Notebook on a three-helix minibinder for an alphaproteobacterial transcriptional regulator

The target was a transcriptional regulator from Alphaproteobacteria, a protein of the kind that controls gene expression; the sequence used may be a single domain of it. Its sequence, numbered from the first residue shown:
Target: MFARLLETITDMQRDVGLADFTANEQQVYAAVVLLSNDTNEPVSIHDIRSHYLVRNIPMPTVYRSFNRLIGAEKITHIGGERSGLYAITA

The binder was a 73-residue minibinder folded as three helices. It began as:
Starting design: SIENIRKVLSLIQEILDRHKSDSAEVREIRAILRKLEKDLDSADAEDEEKEDAFSTRLIALAFLVIKFIKDNQ

Every structure here was modelled, and whether a mutation helped, hurt or left binding alone was also judged by computation, not by experiment.

In the starting model, helix 1 of the binder lay along the first helix of the target, with Val8, Leu11 and Ile12 against a greasy strip that included the target's Leu5 and Ile9. Helix 2 ran past the target's Asp38, where the binder's Lys35 formed a salt bridge, and its Glu25 touched the target's Tyr52. Helix 3 supplied the most contacts. Its Thr56, Ala60 and Phe63 met the target around Ala30 and Val33, its Arg57 paired with Asp38, its Ile66 sat on Leu5 and Leu6, and its Asp71 hydrogen-bonded to Tyr52. This design was the first template. Each candidate below was built on the template of the moment and compared with it.

Under Val8→Ala, Arg57→Asp and Ile66→Lys, the affinity of this binder was predicted to move sharply downward. In the template, Val8 on helix 1 touched Leu5, Thr8 and Ile9 of the target, Arg57 on helix 3 paired with Asp38, and Ile66 near the end of helix 3 covered Leu5 and Leu6. The candidate gave no trustworthy arrangement, so its new contacts could not be read. A likely reason is misplaced charge: Asp57 would face the like-charged Asp38, and Lys66 would bring a charge to a greasy patch. The three mutations were not separated, and the template stayed as it was.

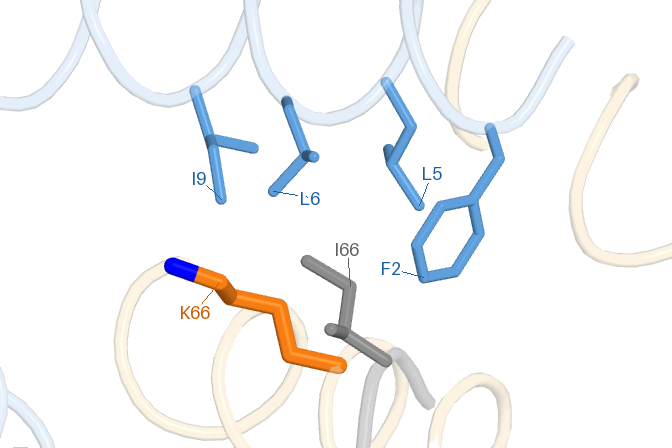
Close-up of Ile66→Lys laid onto the earlier design's pose, with the old side chain gray, the new one orange and the target's Phe2, Leu5, Leu6 and Ile9 blue. The close-ups each come from a single predicted structure, whose polar contacts are dashed; some don't hold up in repeat predictions, and the text doesn't count them.

Leu58→Phe with Asp71→Glu was computed to be neutral for binding. Both positions are on helix 3. Leu58 had rested on the target's Met12, and Phe58 kept only a faint touch there. Glu71 kept the hydrogen bond to Tyr52, plausibly because it carries the same acidic group as Asp. Nearby, the side chain of Lys67 gained a hydrogen bond to the backbone of Tyr52. The template was kept.

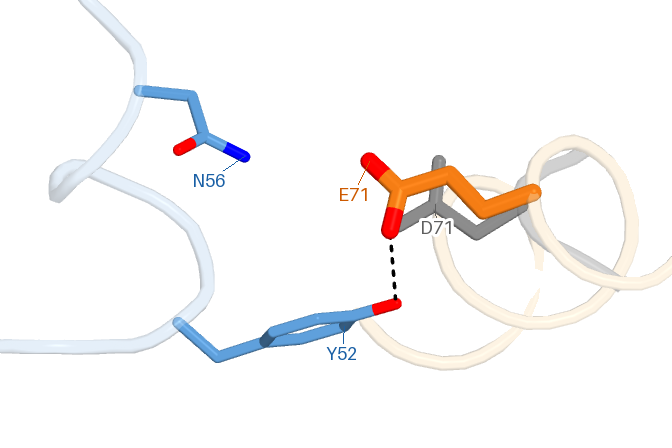
Close-up of Asp71→Glu, with the target's Tyr52 and Asn56.

Carrying Leu11→Tyr and Asn72→Asp, the binder was expected to attach to the target with equal firmness. Leu11, on helix 1, had touched the target's Arg4 and Leu5; Tyr11 held both and reached Met1 as well. Asn72, at the tail of helix 3, had only grazed Tyr52, and Asp72 lost even that. Lys7 also let go of Thr8. The wider reach of Tyr11 brought no predicted benefit, and the template did not change.

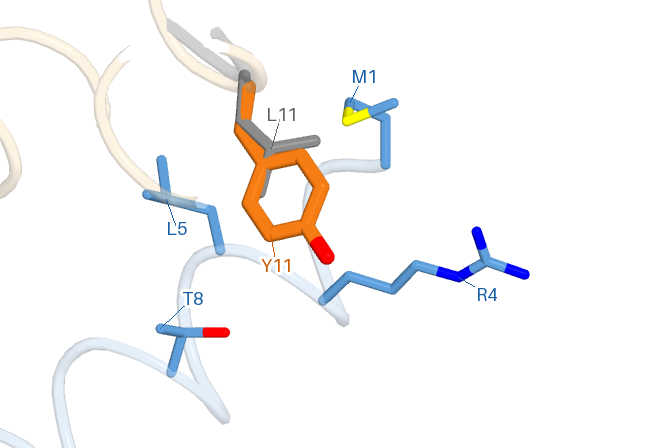
Close-up of Leu11→Tyr, with the target's Met1, Arg4, Leu5 and Thr8.

For Glu25→Asp, Leu61→Met and Leu64→Gln together, the consequence for complex formation with the target was a predicted loss. On helix 2, Glu25 had reached Tyr52 of the target, and the shorter Asp25 had no steady contact. On helix 3, Met61 settled against Leu34, which Leu61 had only grazed, while Gln64 held Leu34 but gave up Tyr52. Arg57 also lost its packing on Asp38. Weaker contact with Tyr52 may have contributed, though the set cannot say which mutation mattered. The template was retained.

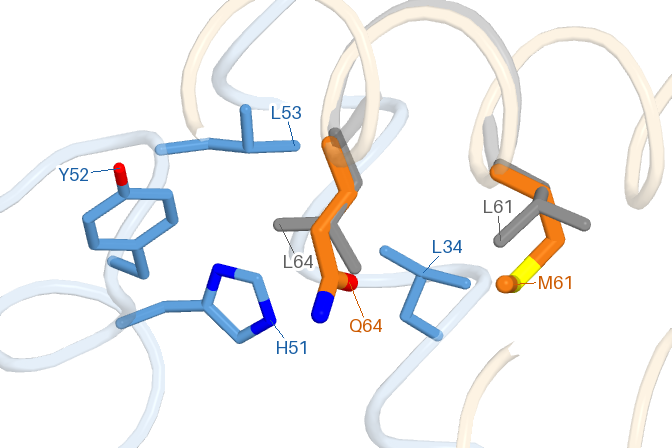
Close-up of Leu64→Gln and Leu61→Met, with the target's Leu34, His51, Tyr52 and Leu53.

Versus the template, the Val8→Ala, Thr56→Ile, Ile69→Val variant was probably an equally good binder. On helix 1, Ala8 merely grazed the residues Val8 had covered. On helix 3, Ile56 kept Thr56's contacts with Tyr29 and Val33 and added Val16, while Val69 stayed on Phe2. The larger greasy surface of Ile56 may have offset the trimming at position 8. The result also makes Val8→Ala an unlikely sole cause of the first candidate's collapse. Nothing was carried forward.

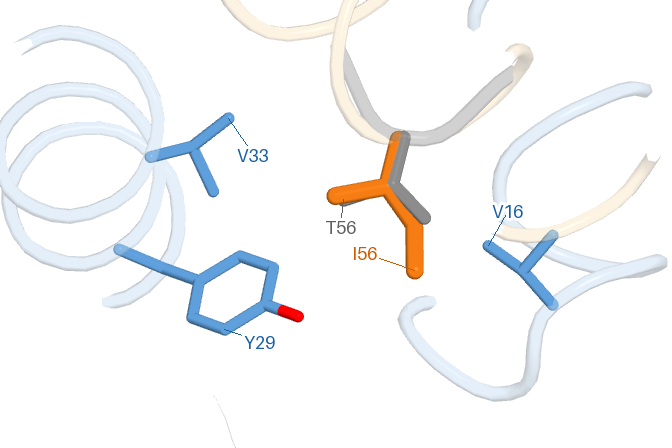
Close-up of Thr56→Ile, with the target's Val16, Tyr29 and Val33.

Under Leu58→Val and Ile59→Pro, the affinity of this binder was predicted to move downward. Both positions lie in the middle of helix 3. Val58 still met the target's Met12, but Pro59 kept Met12 and lost Gln13. Val8 also lost Ile9, and Asp52 lost Val16. Proline fits poorly inside a helix because it cannot make the usual backbone hydrogen bond, so a disturbed helix 3 is the likelier explanation, although the pair was not split. The template stood.

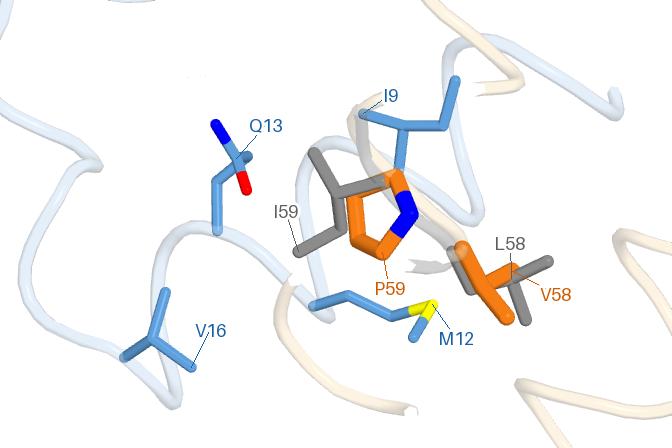
Close-up of Ile59→Pro and Leu58→Val, with the target's Ile9, Met12, Gln13 and Val16.

Ile2→Val with Ile32→Lys was modelled as neutral for binding. Residue 2, at the start of helix 1, had no steady contact with the target before or after. On helix 2, Ile32 had barely met Leu34, whereas the side chain of Lys32 packed there, hydrogen-bonded to the backbone of Leu34 and hydrogen-bonded to Asn37. These polar contacts earned no predicted gain, perhaps because they formed at a solvent-exposed edge. The template was unchanged.

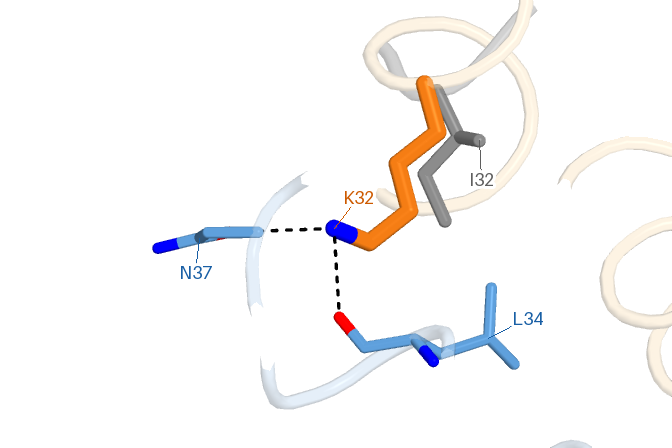
Close-up of Ile32→Lys, with the target's Leu34 and Asn37.

Carrying Lys35→Arg and Asp52→Gln, the binder was expected to hold the target as firmly as before. On helix 2, Arg35 preserved the salt bridge to Asp38, as its matching positive charge would suggest. At the start of helix 3, Gln52 only brushed Asp15 and Val16, where Asp52 had packed against Val16. Neither mutation entered the template.

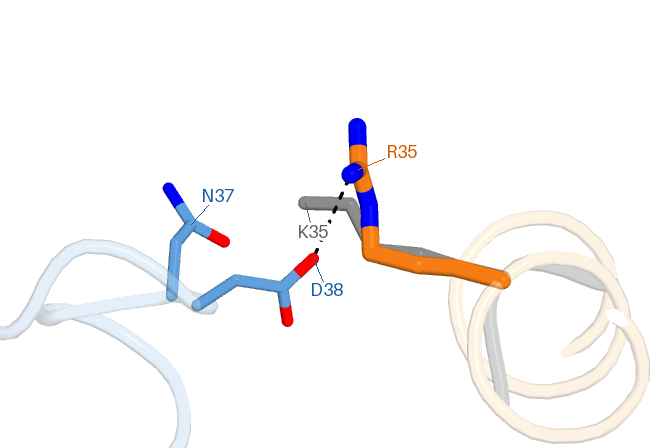
Close-up of Lys35→Arg, with the target's Asn37 and Asp38.

For Ile32→Val and Phe68→Tyr, the computed consequence for complex formation with the target was no difference. Val32 on helix 2 made firmer contact with Leu34 than Ile32 had, and Tyr68 on helix 3 did the same with Tyr52. Glu28 also gained a hydrogen bond to His51. The contacts do not explain why these additions counted for nothing. The template remained.

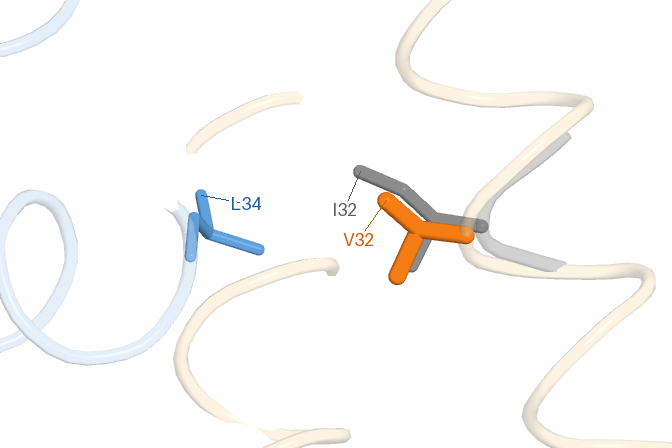
Close-up of Ile32→Val, with the target's Leu34.

Versus the template, the Leu11→Thr, Asp52→Lys variant was probably an equally good binder. Thr11 on helix 1 kept Leu5 but dropped Arg4, and Lys52 on helix 3 only skimmed Asp15 and Val16. Phe63 picked up Gln27, while Val8 lost Ile9 and Ile69 lost Phe2. With Tyr11 also tolerated earlier, position 11 looked permissive, perhaps because it sits toward the rim. The template was kept.

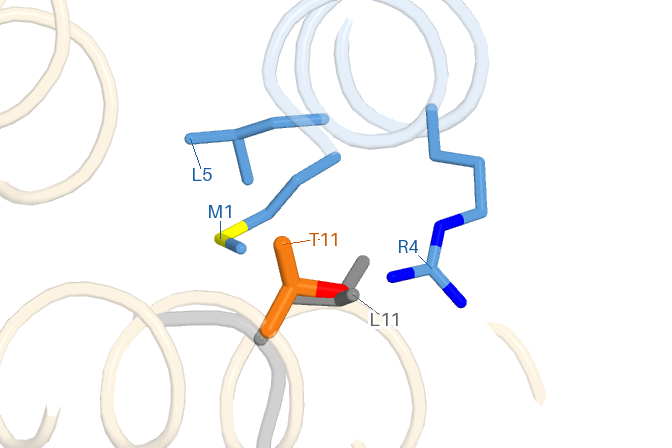
Close-up of Leu11→Thr, with the target's Met1, Arg4 and Leu5.

Under Glu14→Phe, Glu25→Leu and Ile32→Tyr, the affinity of this binder was predicted to move upward. Phe14, on helix 1, stayed on Met1, where Glu14 had been. On helix 2, Leu25 stayed on Tyr52, and Tyr32 packed on Leu34, which Ile32 had barely met. Leu11 reached Met1, Ile59 reached Ile9, and Val8 exchanged Ile9 for Met12. Replacing two acids with greasy side chains beside Met1 and Tyr52 plausibly suited those surfaces better, but the credit belongs to the set. All three mutations were carried into the new template.

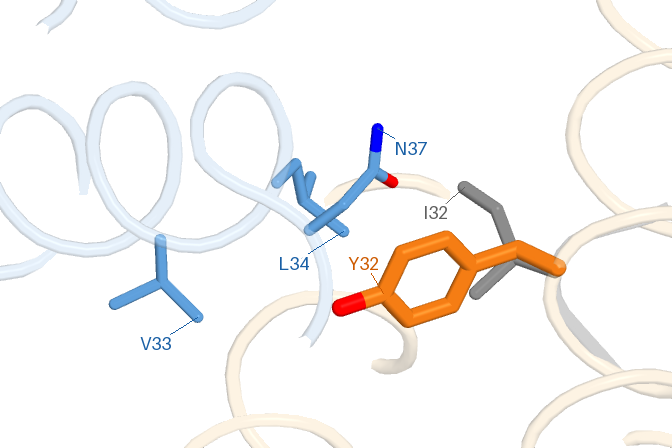
Close-up of Ile32→Tyr, with the target's Val33, Leu34 and Asn37.

Phe14→Gly with Thr56→Ile was computed to be neutral for binding. On helix 1, Gly14 has no side chain and only skimmed Met1. On helix 3, Ile56 again added Val16 to Tyr29 and Val33. Either Phe14 mattered little or Ile56 made up for its loss; the pair cannot tell these apart. The template, with Phe14 and Thr56, was retained.

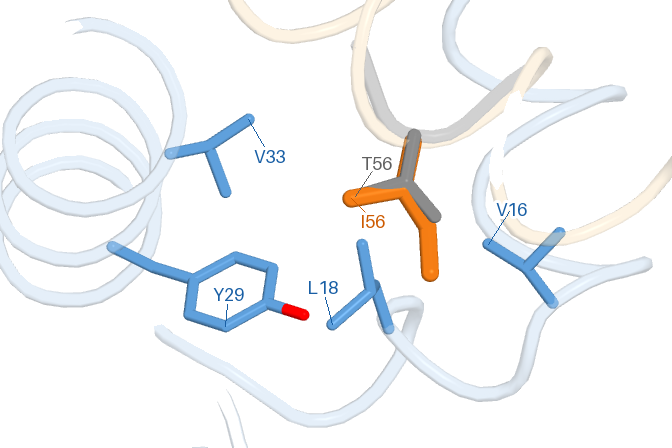
Close-up of Thr56→Ile, with the target's Val16, Leu18, Tyr29 and Val33.

Carrying Phe68→Leu and Ile69→Val, the binder was expected to attach to the target with equal firmness. Both residues are near the end of helix 3. Leu68 grazed Tyr52 just as Phe68 had, and Val69 settled on Phe2, where Ile69 had no steady contact in this template. Phe63 exchanged Gln13 for Gln27, and Asp71 lost its packing on Tyr52. These were swaps among similar greasy side chains, which fits a small effect. The template did not move.

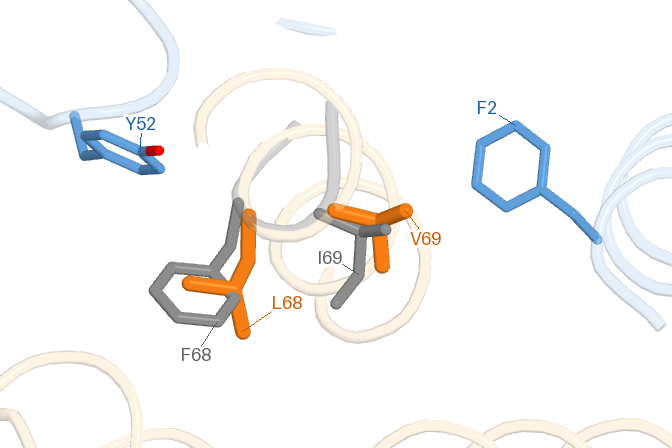
Close-up of Ile69→Val and Phe68→Leu, with the target's Phe2 and Tyr52.

For Ser55→Phe, Lys67→Trp and Ile69→Met, the consequence for complex formation with the target was a predicted loss. All three lie on helix 3, and all three gained contacts: Phe55 with Met12, Asp15 and Val16, Trp67 with the backbone of Tyr52 through a side-chain hydrogen bond, and Met69 with Phe2. Elsewhere, Leu11 lost Met1, Asp52 lost Val16 and Ile59 lost Ile9. Crowding by the two large aromatics may have shifted the helices, but that is only an inference. The template was unchanged.

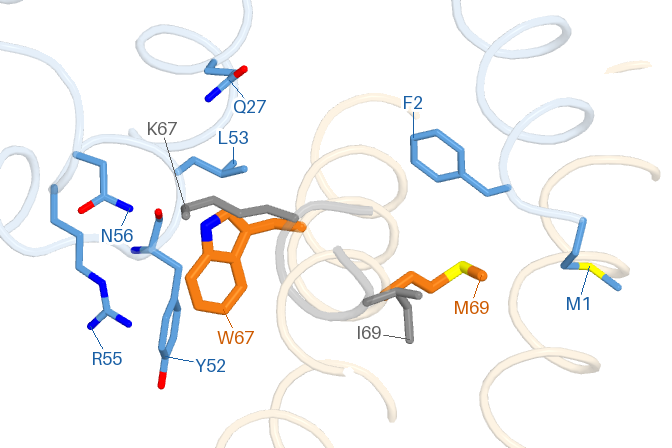
Close-up of Lys67→Trp and Ile69→Met, with target residues including Phe2, Tyr52 and Leu53.

Versus the template, the Asp52→Trp, Leu64→Gln variant was probably an equally good binder. Trp52, at the start of helix 3, stayed on Val16 and its side chain hydrogen-bonded to that residue's backbone. Gln64 held both Leu34 and Tyr52, as Leu64 had. Gln64 had also been part of a weaker candidate, but there it lost Tyr52 and came with other mutations. The template was kept.

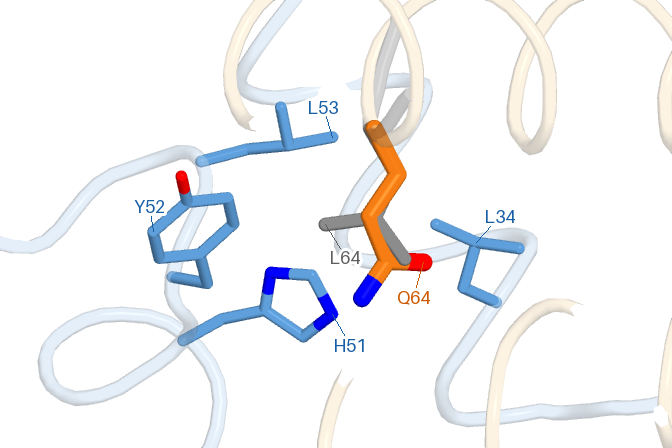
Close-up of Leu64→Gln, with the target's Leu34, His51, Tyr52 and Leu53.

Under Arg57→Gln and Phe63→Ile, the affinity of this binder was not predicted to move. Both positions are on helix 3. Gln57 stayed on Val33 but let go of Asp38, as might follow from losing the positive charge. Ile63 kept Gln26, Ala30 and Leu53 and traded Gln13 for Gln27. On helix 1, Ile12 and Ile15 both gained Leu5. The template still had Arg57 and Phe63.

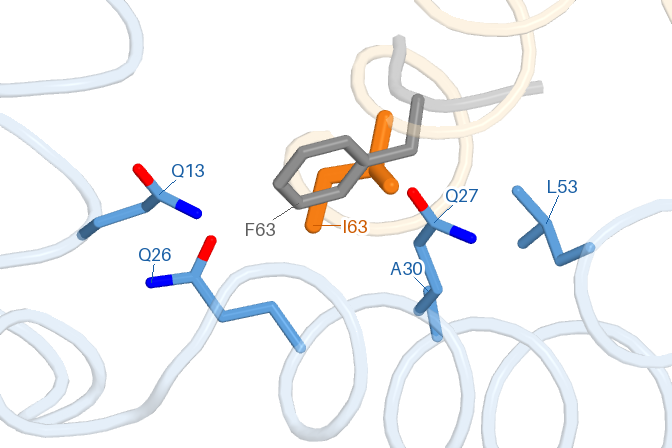
Close-up of Phe63→Ile, with the target's Gln13, Gln26, Gln27, Ala30 and Leu53.

Thr56→Ile with Phe63→Ile was predicted to be favorable for binding. Ile56 once more added Val16 to Tyr29 and Val33, and Ile63 made the same exchange of Gln13 for Gln27. Ile12 and Ile15 again gained Leu5, and Val8 regained Ile9, while Asp52 lost Val16 and Ile59 lost Ile9. More greasy contact along helices 1 and 3 is a reasonable explanation. Each mutation had looked neutral in other company, so neither can claim the gain alone. Both joined the template.

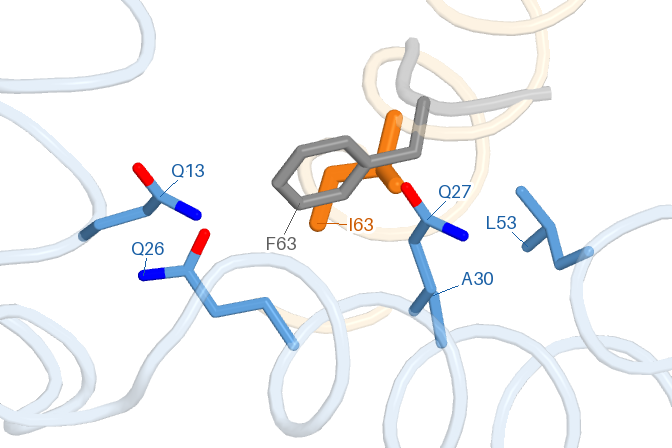
Close-up of Phe63→Ile beside the target's Gln13, Gln26, Gln27, Ala30 and Leu53.

Carrying Ile15→Leu, Ile66→Tyr and Asp71→Phe, the binder was expected to attach to the target less firmly. Leu15 on helix 1 kept Leu5. On helix 3, Tyr66 kept Phe2 and Leu6 but lost Leu5, and Phe71 lost the hydrogen bond to Tyr52 and only grazed it. Val8 and Ile12 also came away from Leu5. Phe cannot replace the polar contact Asp71 had made, which may be part of the cost, though the three were not tested apart. The template was left alone.

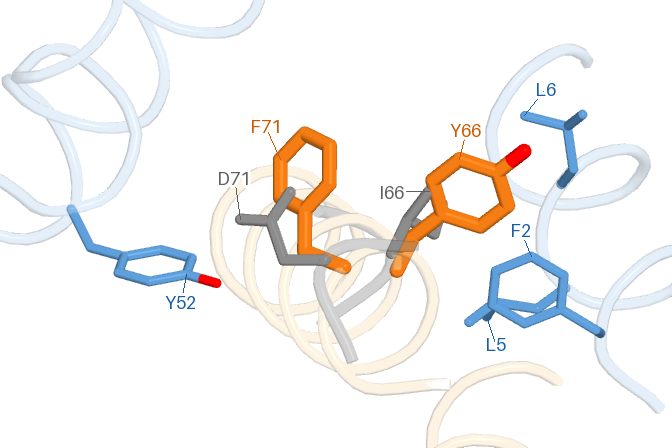
Close-up of Ile66→Tyr and Asp71→Phe, with the target's Phe2, Leu5, Leu6 and Tyr52.

With that the series ended. The best design was the template carrying Glu14→Phe, Glu25→Leu, Ile32→Tyr, Thr56→Ile and Phe63→Ile, and it was predicted to bind more strongly than the starting design.
Best design: SIENIRKVLSLIQFILDRHKSDSALVREIRAYLRKLEKDLDSADAEDEEKEDAFSIRLIALAILVIKFIKDNQ

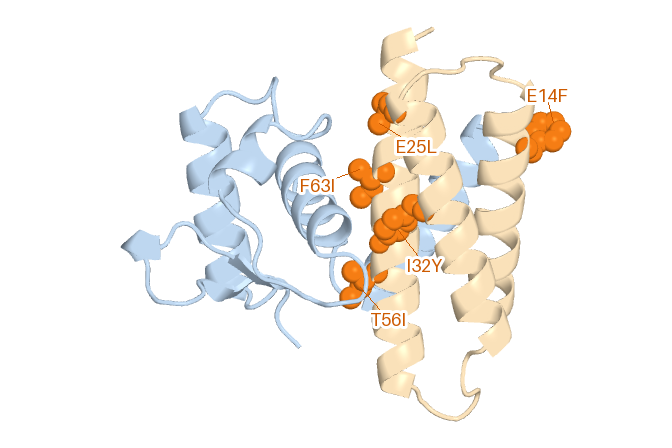
The whole final complex, with the target pale blue, the binder pale orange and the side chains that differ from the start shown as orange spheres.

Taken together, the predictions favor a binder that lays greasy side chains along the target's first helix and into the surface around Ala30 and Val33. On helix 1, Val8, Ile12 and Ile15 met Leu5 and its neighbors, though Ala8 was tolerated in one pairing. On helix 3, Ile56, Ala60 and Ile63 formed the central contact. Ile56 and Ile63 were favored as a pair, and Phe63 also served in the earlier template. Ile66 belonged against Phe2, Leu5 and Leu6; Lys and Tyr there each appeared only in weaker sets, so the case for Ile is suggestive.

Around Tyr52, the predictions favor Leu25 on helix 2 and an acid at position 71. Glu71 did as well as Asp71, while Phe71 came in a weaker set. Near Asp38, a positive charge at position 35 fits, as either Lys or Arg. Gln57 was tolerated in one pairing, but Asp57 belonged to the worst set, so a negative charge there is best avoided.

Other positions were forgiving. Residue 11 accepted Tyr or Thr, residue 52 accepted Gln, Lys or Trp, and residue 69 accepted Val, each without a predicted change. Position 32 accepted Lys or Val, and Tyr32 came with a gain it shared with two other mutations. The clearest cautions are proline within helix 3, charge on the greasy patch, and several bulky replacements on helix 3 at once. A new contact was no guarantee either, since several candidates gained contacts without any predicted improvement.